# Nanobody variants against a Nitrosomonas avidin family protein

The starting design was a nanobody that lay across strands and loops of its target, an avidin family protein from Nitrosomonas, using all three CDRs. Every structure and binding effect described here was computed, not measured.

Target sequence: MSTDFTNWQIFQSNEDVLIIHSTLNGDQLTGTVVTDDEELVGQLNGSVTGTGFGSIADFKIFWDDGSVGSYLGTLDHDIRLVGITFSVDDPVTQETFVSS

Starting nanobody: QVQLVETGGGLVQPGGSLRLSCTASGFTFSDFIDRWVRQAPGKGLEWLSGINASGEYTTYADSVKGRFTISRDNAKNTLYLQMNSLQPDDTAVYFCAAQEASGPVYRRGKPIREYWGQGTQVTVSS

The two are predicted to dock like this:
Amino acid sequence: MSTDFTNWQIFQSNEDVLIIHSTLNGDQLTGTVVTDDEELVGQLNGSVTGTGFGSIADFKIFWDDGSVGSYLGTLDHDIRLVGITFSVDDPVTQETFVSS
Amino acid sequence: QVQLVETGGGLVQPGGSLRLSCTASGFTFSDFIDRWVRQAPGKGLEWLSGINASGEYTTYADSVKGRFTISRDNAKNTLYLQMNSLQPDDTAVYFCAAQEASGPVYRRGKPIREYWGQGTQVTVSS
């Protein structure tokens, strides 16, 4: 029942939607990710530093096709993670994202 | 003309090693993510390993983790798969594939350029 990064989604400004099943152990965030169309599976690894509003999330998703997405965001007042994402192979092309 | 050509396959004894190469031409290799896939007799395609365009990040299927190593040399337009501790159930046709790395992390519903090699046979038999 908590928004403790267990079952959540990311909505990206390029219309991609990610379904995430993760565990937060201390500041370590790990999990699995599936695109909403089920075409890609990936593994999530990174950190969430802080508690509640203003926490900083910094993680990567290692997709099974060899691509790697970087995610940097903060928890806002509505308890949503908001930030930017980009491929590590093309960091100048950025999208925004929000969690739900 | 776009080409991906696998080499280095062959017959090897169980416990042996092989190194596969995949040489690219006709496109900018350093703009592509790469992967290795295999097809065993009578089975579907099995993804084995991936590597991002710069070669900094690699991924592996559990079935090959610790035994296989993916790498790339962008100056030589070549992708590699070092295969160690080979067993009979590693027998398959091995394919390299390249996929465009530009744009968003992934692209929902949009065509991307993807190229495949013709495959090289690996047979592990005593």

Numbering runs sequentially along each chain, not by an antibody scheme. In the binder's CDR1, Ile33 rested on target residues Asp65 to Ser67. CDR2 held target Asp89 through Asn52 and the adjoining backbone, while Tyr57 covered a largely nonpolar patch. Framework Trp47 met target Asp64, and CDR3 reached across to target Asn14 and Asp16. Each candidate was compared with the reference, meaning the best design up to that point.

## 1. I33F and Q99S

Binder Ile33 lay against target Asp65, Gly66 and Ser67, and Gln99 in CDR3 hydrogen-bonded to the same aspartate. The pair of mutations was predicted to tighten binding, and this candidate became the reference. Phe33 covered the same residues, while Ser99 made no steady contact. This comparison alone could not divide the credit.

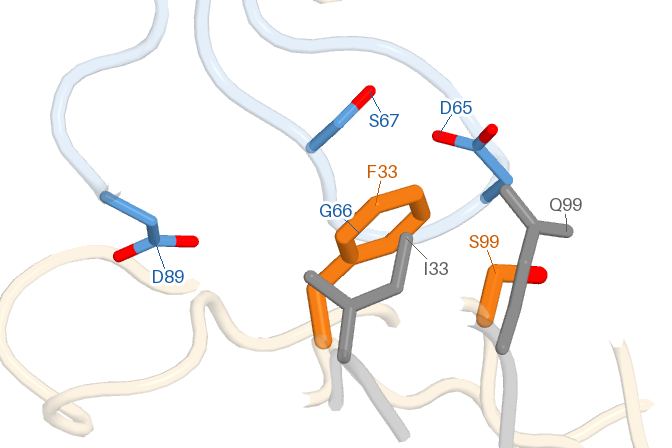
I33F and Q99S by target Asp65, Gly66 and Ser67, with old side chains gray, new ones orange and target residues blue. Here and below, any dashes link polar atoms that lie close in one sampled model; a bond that most other predictions lack is treated as absent in the text.

## 2. I51W and R107D

Binder Ile51 grazed target Gly66, and the backbone of Arg107 hydrogen-bonded to target Asp16. The modelled candidate was far less potent at binding, and no reliable pose emerged. Either the bulky tryptophan or a new carboxylate near target Asp16 could have been responsible.

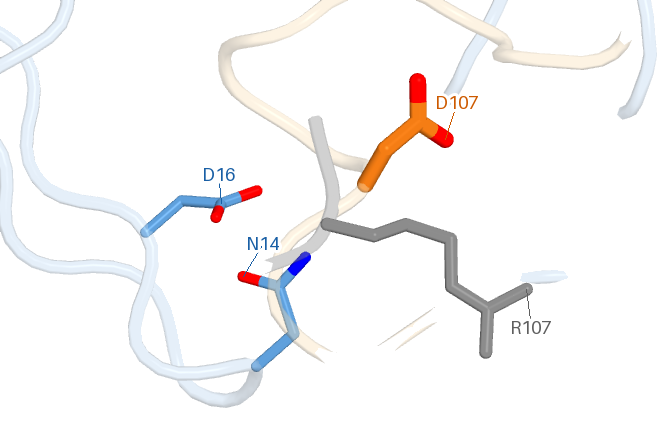
R107D laid onto the reference pose, by target Asn14 and Asp16.

## 3. R35N and A53Y

Binder Arg35 leaned on target Asp65, while Ala53 touched target Asp89 and bonded to it through the backbone. The predicted interface was far worse than the reference's, with no convincing placement. Losing a positive charge beside an acidic loop may have hurt, as may crowding CDR2 with a ring.

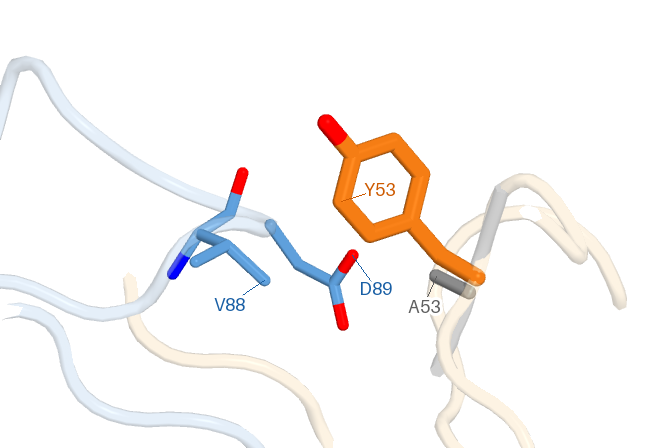
A53Y laid onto the reference pose, by target Val88 and Asp89.

## 4. N52K

Asn52 in CDR2 paired backbone to backbone with target Gly66, touched Val88 and Asp89, and hydrogen-bonded to the latter. Lysine was predicted to make a much looser binder, and the complex did not settle. Although its charge complements aspartate, it was probably too long for this site.

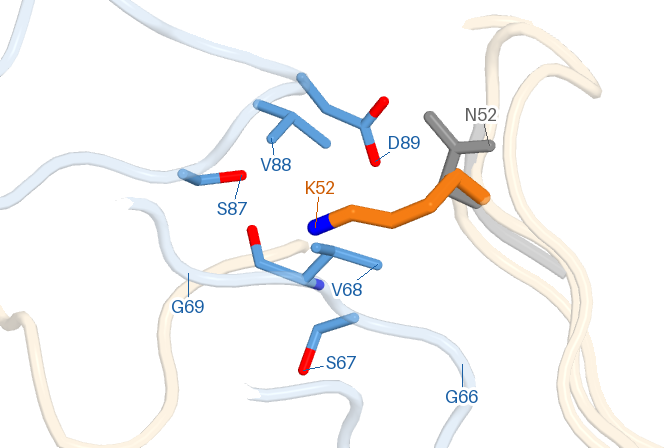
N52K laid onto the reference pose, among target Gly66, Val68, Val88 and Asp89.

## 5. Y57A

Tyr57 in CDR2 covered target Lys60, Phe62, Val68 and Val88. With alanine, computed binding potency fell sharply and no dependable pose remained. A methyl group presumably could not replace the ring's broad cover of this patch.

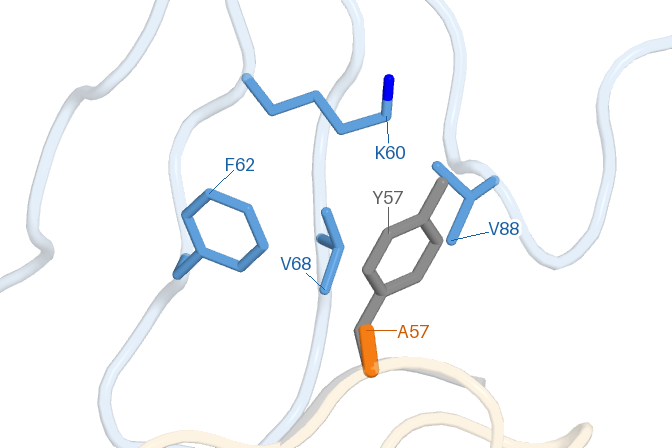
Y57A laid onto the reference pose, facing target Lys60, Phe62, Val68 and Val88.

## 6. Y106L

Tyr106 in CDR3 rested on target Asp16, with its backbone bonded to Asn14. The predicted interface improved, and Y106L was carried forward. Leucine kept both contacts and added target Leu18, Thr35 and Trp63, although binder Arg107 lost its backbone bond to target Asp16. Better nonpolar packing likely outweighed that loss.

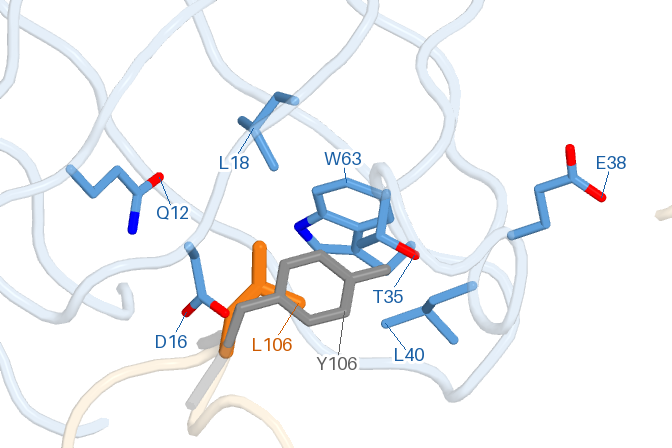
Y106L among target Asp16, Leu18, Thr35 and Trp63.

## 7. F33I and S102A

Binder Phe33 covered target Asp65 to Ser67, whereas Ser102 in CDR3 only brushed target Asp90. Predicted binding was much looser. Both replacements kept those contacts, but binder Asn52 left target Val88, and binder Val105 left target Trp63 and Ser67, suggesting a shift that spread beyond the mutated sites.

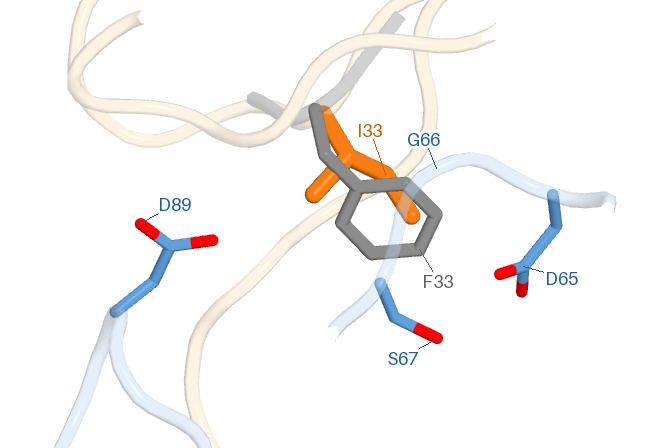
F33I beside target Asp65, Gly66 and Ser67.

## 8. L106M

Binder Leu106 sat among target Asp16, Leu18, Thr35 and Trp63, with a backbone bond to Asn14. Methionine was expected to render the binder less potent. It merely touched target Asn14, losing the bond and the other packing. Leucine's branched shape therefore seemed to matter as well as its hydrophobicity.

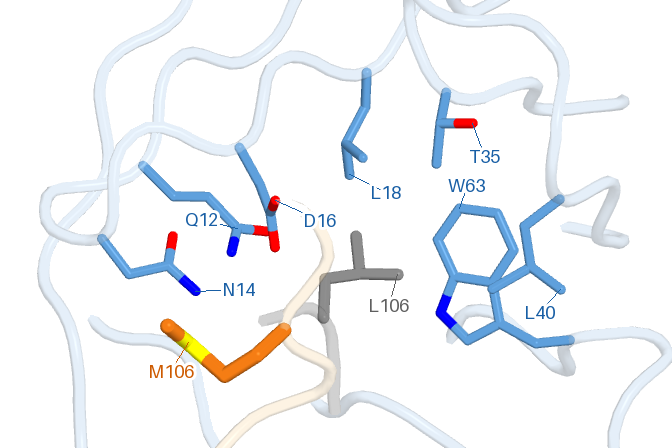
L106M with target Asn14, Asp16, Leu18, Thr35 and Trp63.

## 9. F33W and V105I

Binder Phe33 lay on target Asp65 to Ser67, and Val105 in CDR3 met target Trp63, Ser67 and Ser87. The computed interface was far poorer than the reference's, and the pose was uncertain. Both mutations added bulk near target Ser67, so crowding was plausible from either side.

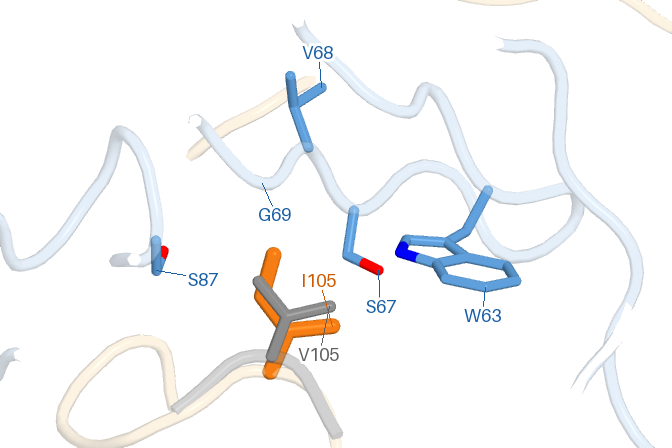
V105I near target Trp63, Ser67 and Ser87.

## 10. F33I

Here binder Phe33, over target Asp65 to Ser67, was changed alone. The model gave a much looser binder, so F33I did not need S102A to do harm. Local contacts persisted, but binder Val105, Leu106 and Arg108 lost target Trp63, Leu18 and Glu15, respectively. Isoleucine branches close to the backbone, which may have disturbed the seating of CDR3.

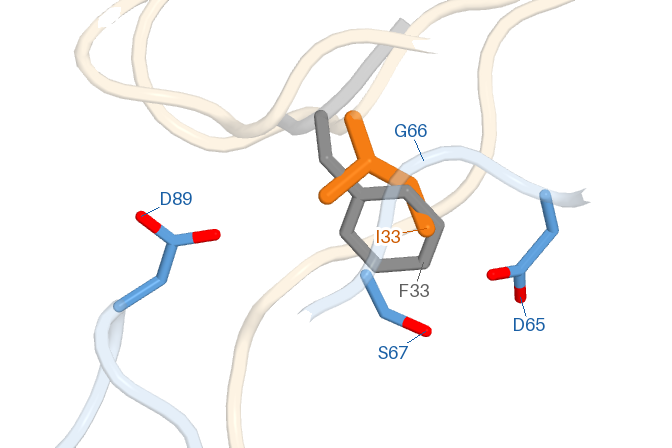
F33I against target Asp65, Gly66, Ser67 and Asp89.

## 11. F33A

This mutation removed the ring of binder Phe33 from target Asp65, Gly66 and Ser67. Predicted binding potency rose, and the candidate became the reference. Ala33 kept the latter two contacts, while binder Ser99 now touched target Asp65. Backbone hydrogen bonds formed from binder Ser54 to target Asp89 and from binder Ala101 to target Ser87, although binder Asn52 and Val105 gave up some packing. A small residue probably let the neighbouring loops settle closer.

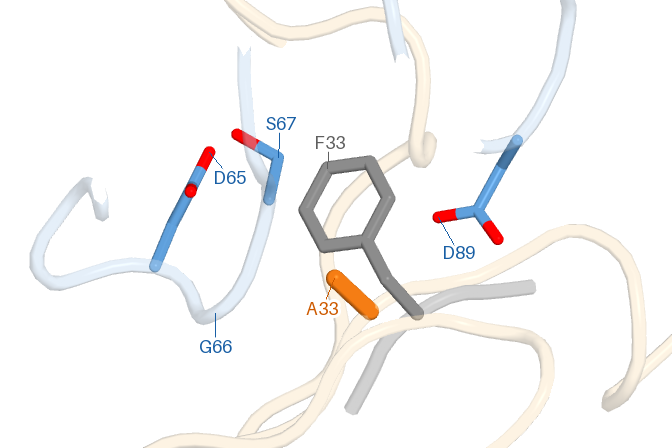
F33A beside target Asp65, Gly66, Ser67 and Asp89.

## 12. P104E

Pro104 in CDR3 scarcely reached target Asn14. With glutamate, the predicted interface was worse. Glu104 hydrogen-bonded to target Asn14 and touched Thr93 and Glu95, but binder Ala101 lost its bond to target Ser87. Repulsion from target Glu95, or the loss of proline's rigidity, may have outweighed the gains.

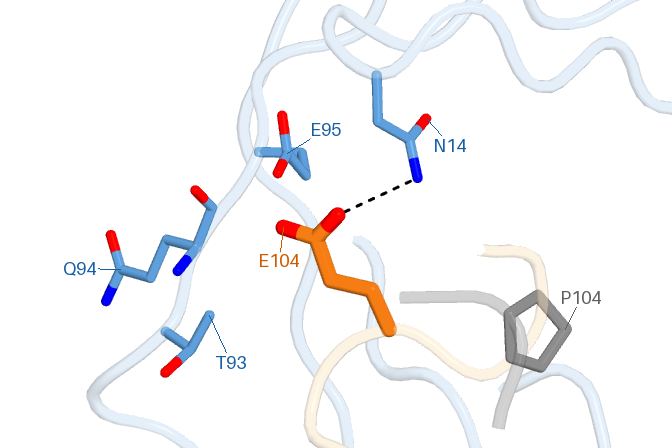
P104E by target Asn14, Thr93 and Glu95, with the old binder laid onto the new pose.

## 13. N52Y

Binder Asn52 still bridged target Gly66 and Asp89 through hydrogen bonds. Tyrosine was predicted to loosen binding greatly, and the nanobody could not be placed reliably. The ring was probably too large for the space between those residues.

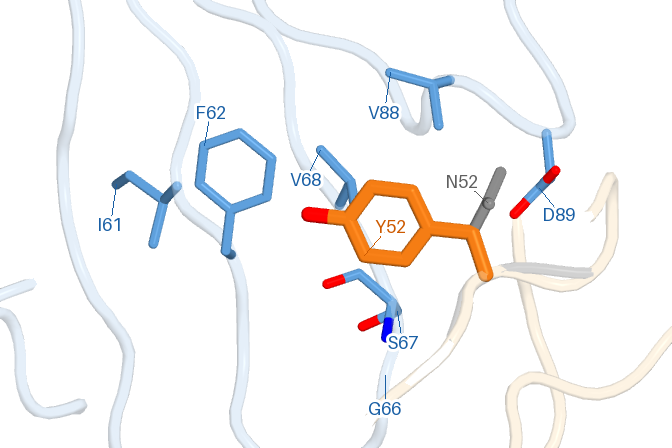
N52Y laid onto the reference pose, among target Phe62, Gly66, Val68 and Asp89.

## 14. S99Q

Binder Ser99 rested against target Asp65. Restoring glutamine made the modelled binder far less potent. Gln99 hydrogen-bonded to that aspartate, but binder Ala33 lost target Ser67 and binder Ala101 lost its bond to target Ser87. The longer side chain seemingly gained its bond at the expense of the surrounding fit.

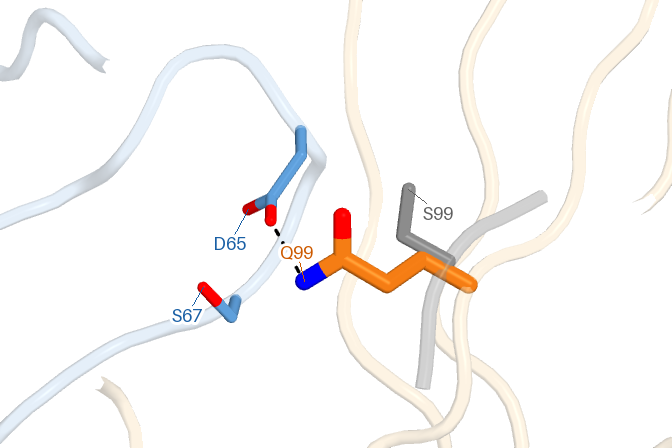
S99Q beside target Asp65 and Ser67.

## 15. N52D

This mutation changed the amide of binder Asn52, the partner of target Gly66 and Asp89, to a carboxylate. The computed interface was far worse, with no trustworthy pose. Since size hardly changed, the likely cause was replacing a hydrogen-bond donor with a negative charge beside target Asp89.

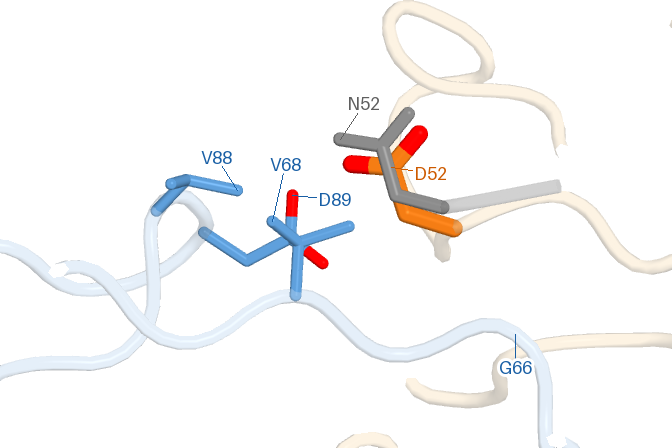
N52D among target Gly66, Val68, Val88 and Asp89.

## 16. S99K

Binder Ser99, touching target Asp65, became lysine. Binding was predicted to be looser. Lys99 formed a salt bridge with the aspartate and binder Val105 regained target Ser67, yet the bond from binder Ala101 to target Ser87 disappeared. As with glutamine, length appeared to cost more than the polar interaction returned.

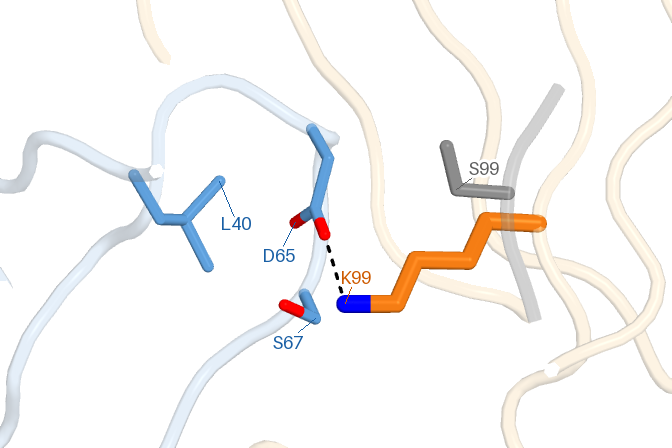
S99K near target Leu40, Asp65 and Ser67.

## 17. G50L and S54K

In CDR2, Gly50 skimmed target Gly66, and the Ser54 backbone bonded to target Asp89. Expected binding potency dropped steeply. Both new side chains packed against those partners, and binder Pro104 gained a backbone bond to target Gln12. However, binder Ala33, Arg35 and Trp47 lost interactions along target Asp64 to Ser67. Leucine may have wedged that stretch away, though neither mutation was tried alone.

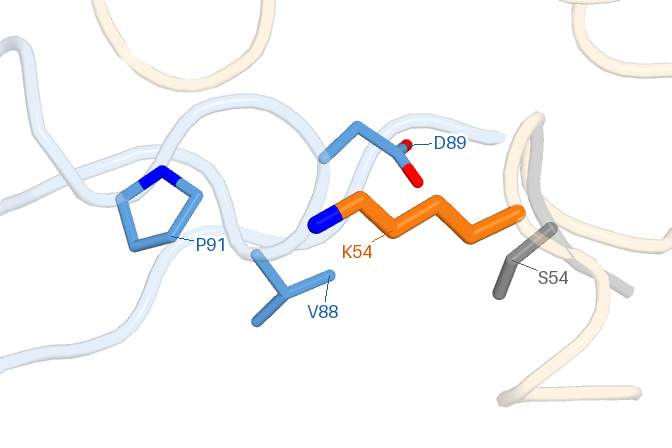
S54K by target Val88, Asp89 and Pro91.

## 18. A33Y

Binder Ala33 sat on target Gly66 and Ser67. The predicted interface with tyrosine was worse than the reference's. Tyr33 added packing and a hydrogen bond to target Asp65, but the contacts that binder Ser54, Ser99 and Ala101 had gained with alanine vanished. The ring probably held the loops off again.

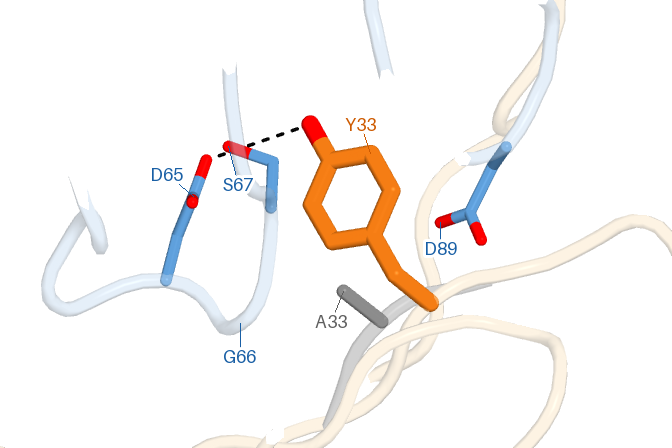
A33Y against target Asp65, Gly66 and Ser67.

## 19. N52L

Binder Asn52, bonded to target Gly66 and Asp89, became leucine. The prediction was for much looser binding, without a well-defined pose. Leucine is similar in size, but its side chain cannot donate a hydrogen bond, which likely left target Asp89 poorly satisfied.

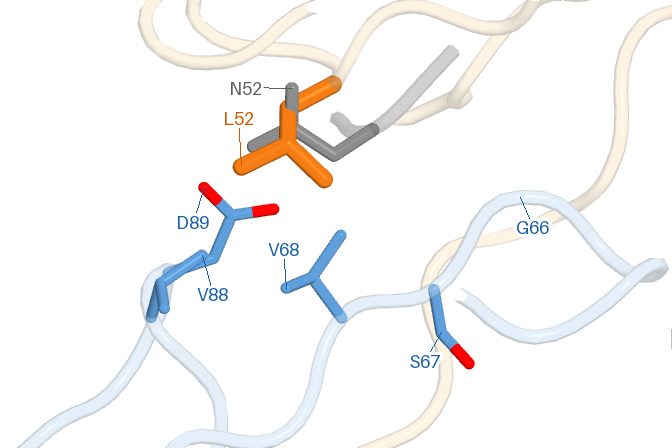
N52L laid onto the reference pose, near target Gly66, Val88 and Asp89.

## The best design and what the target wants

Candidate 11 was the best overall, differing from the start by I33A, Q99S and Y106L. It was predicted to bind far better than the starting design, with moderate confidence in the modelled interface.

Final nanobody: QVQLVETGGGLVQPGGSLRLSCTASGFTFSDFADRWVRQAPGKGLEWLSGINASGEYTTYADSVKGRFTISRDNAKNTLYLQMNSLQPDDTAVYFCAASEASGPVLRRGKPIREYWGQGTQVTVSS

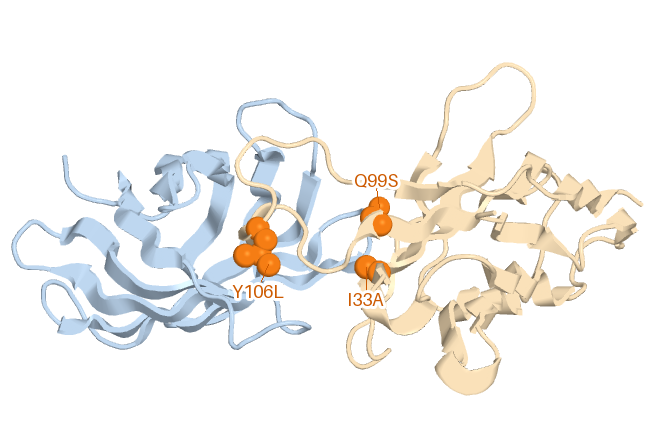
The final complex, with the target pale blue, the binder pale orange and the side chains that differ from the start as orange spheres.

The predictions favored keeping CDR2 as the anchor. Binder Asn52 linked target Gly66 and Asp89, supported by the backbone of binder Ala53 and Ser54, and no replacement tried came close to its small neutral amide. Binder Tyr57 supplied broad aromatic cover for the patch around target Phe62, while binder Trp47 and Arg35 held target Asp64 and Asp65.

At binder positions 33 and 99, the predictions favored small side chains, alanine and serine. Size was not the whole explanation at 33, since phenylalanine beat the smaller, beta-branched isoleucine. Further along CDR3, proline was preferred to glutamate at 104, and leucine to tyrosine or methionine at 106. Leu106 was not among the steady contacts in the final model, however, so the packing explanation remained tentative.

The models argued against placing acidic side chains beside this target's carboxylates, and against adding bulk near target Asp65 to Ser67. Even a new hydrogen bond or salt bridge there gave weaker predicted binding when backbone contacts elsewhere were lost with it.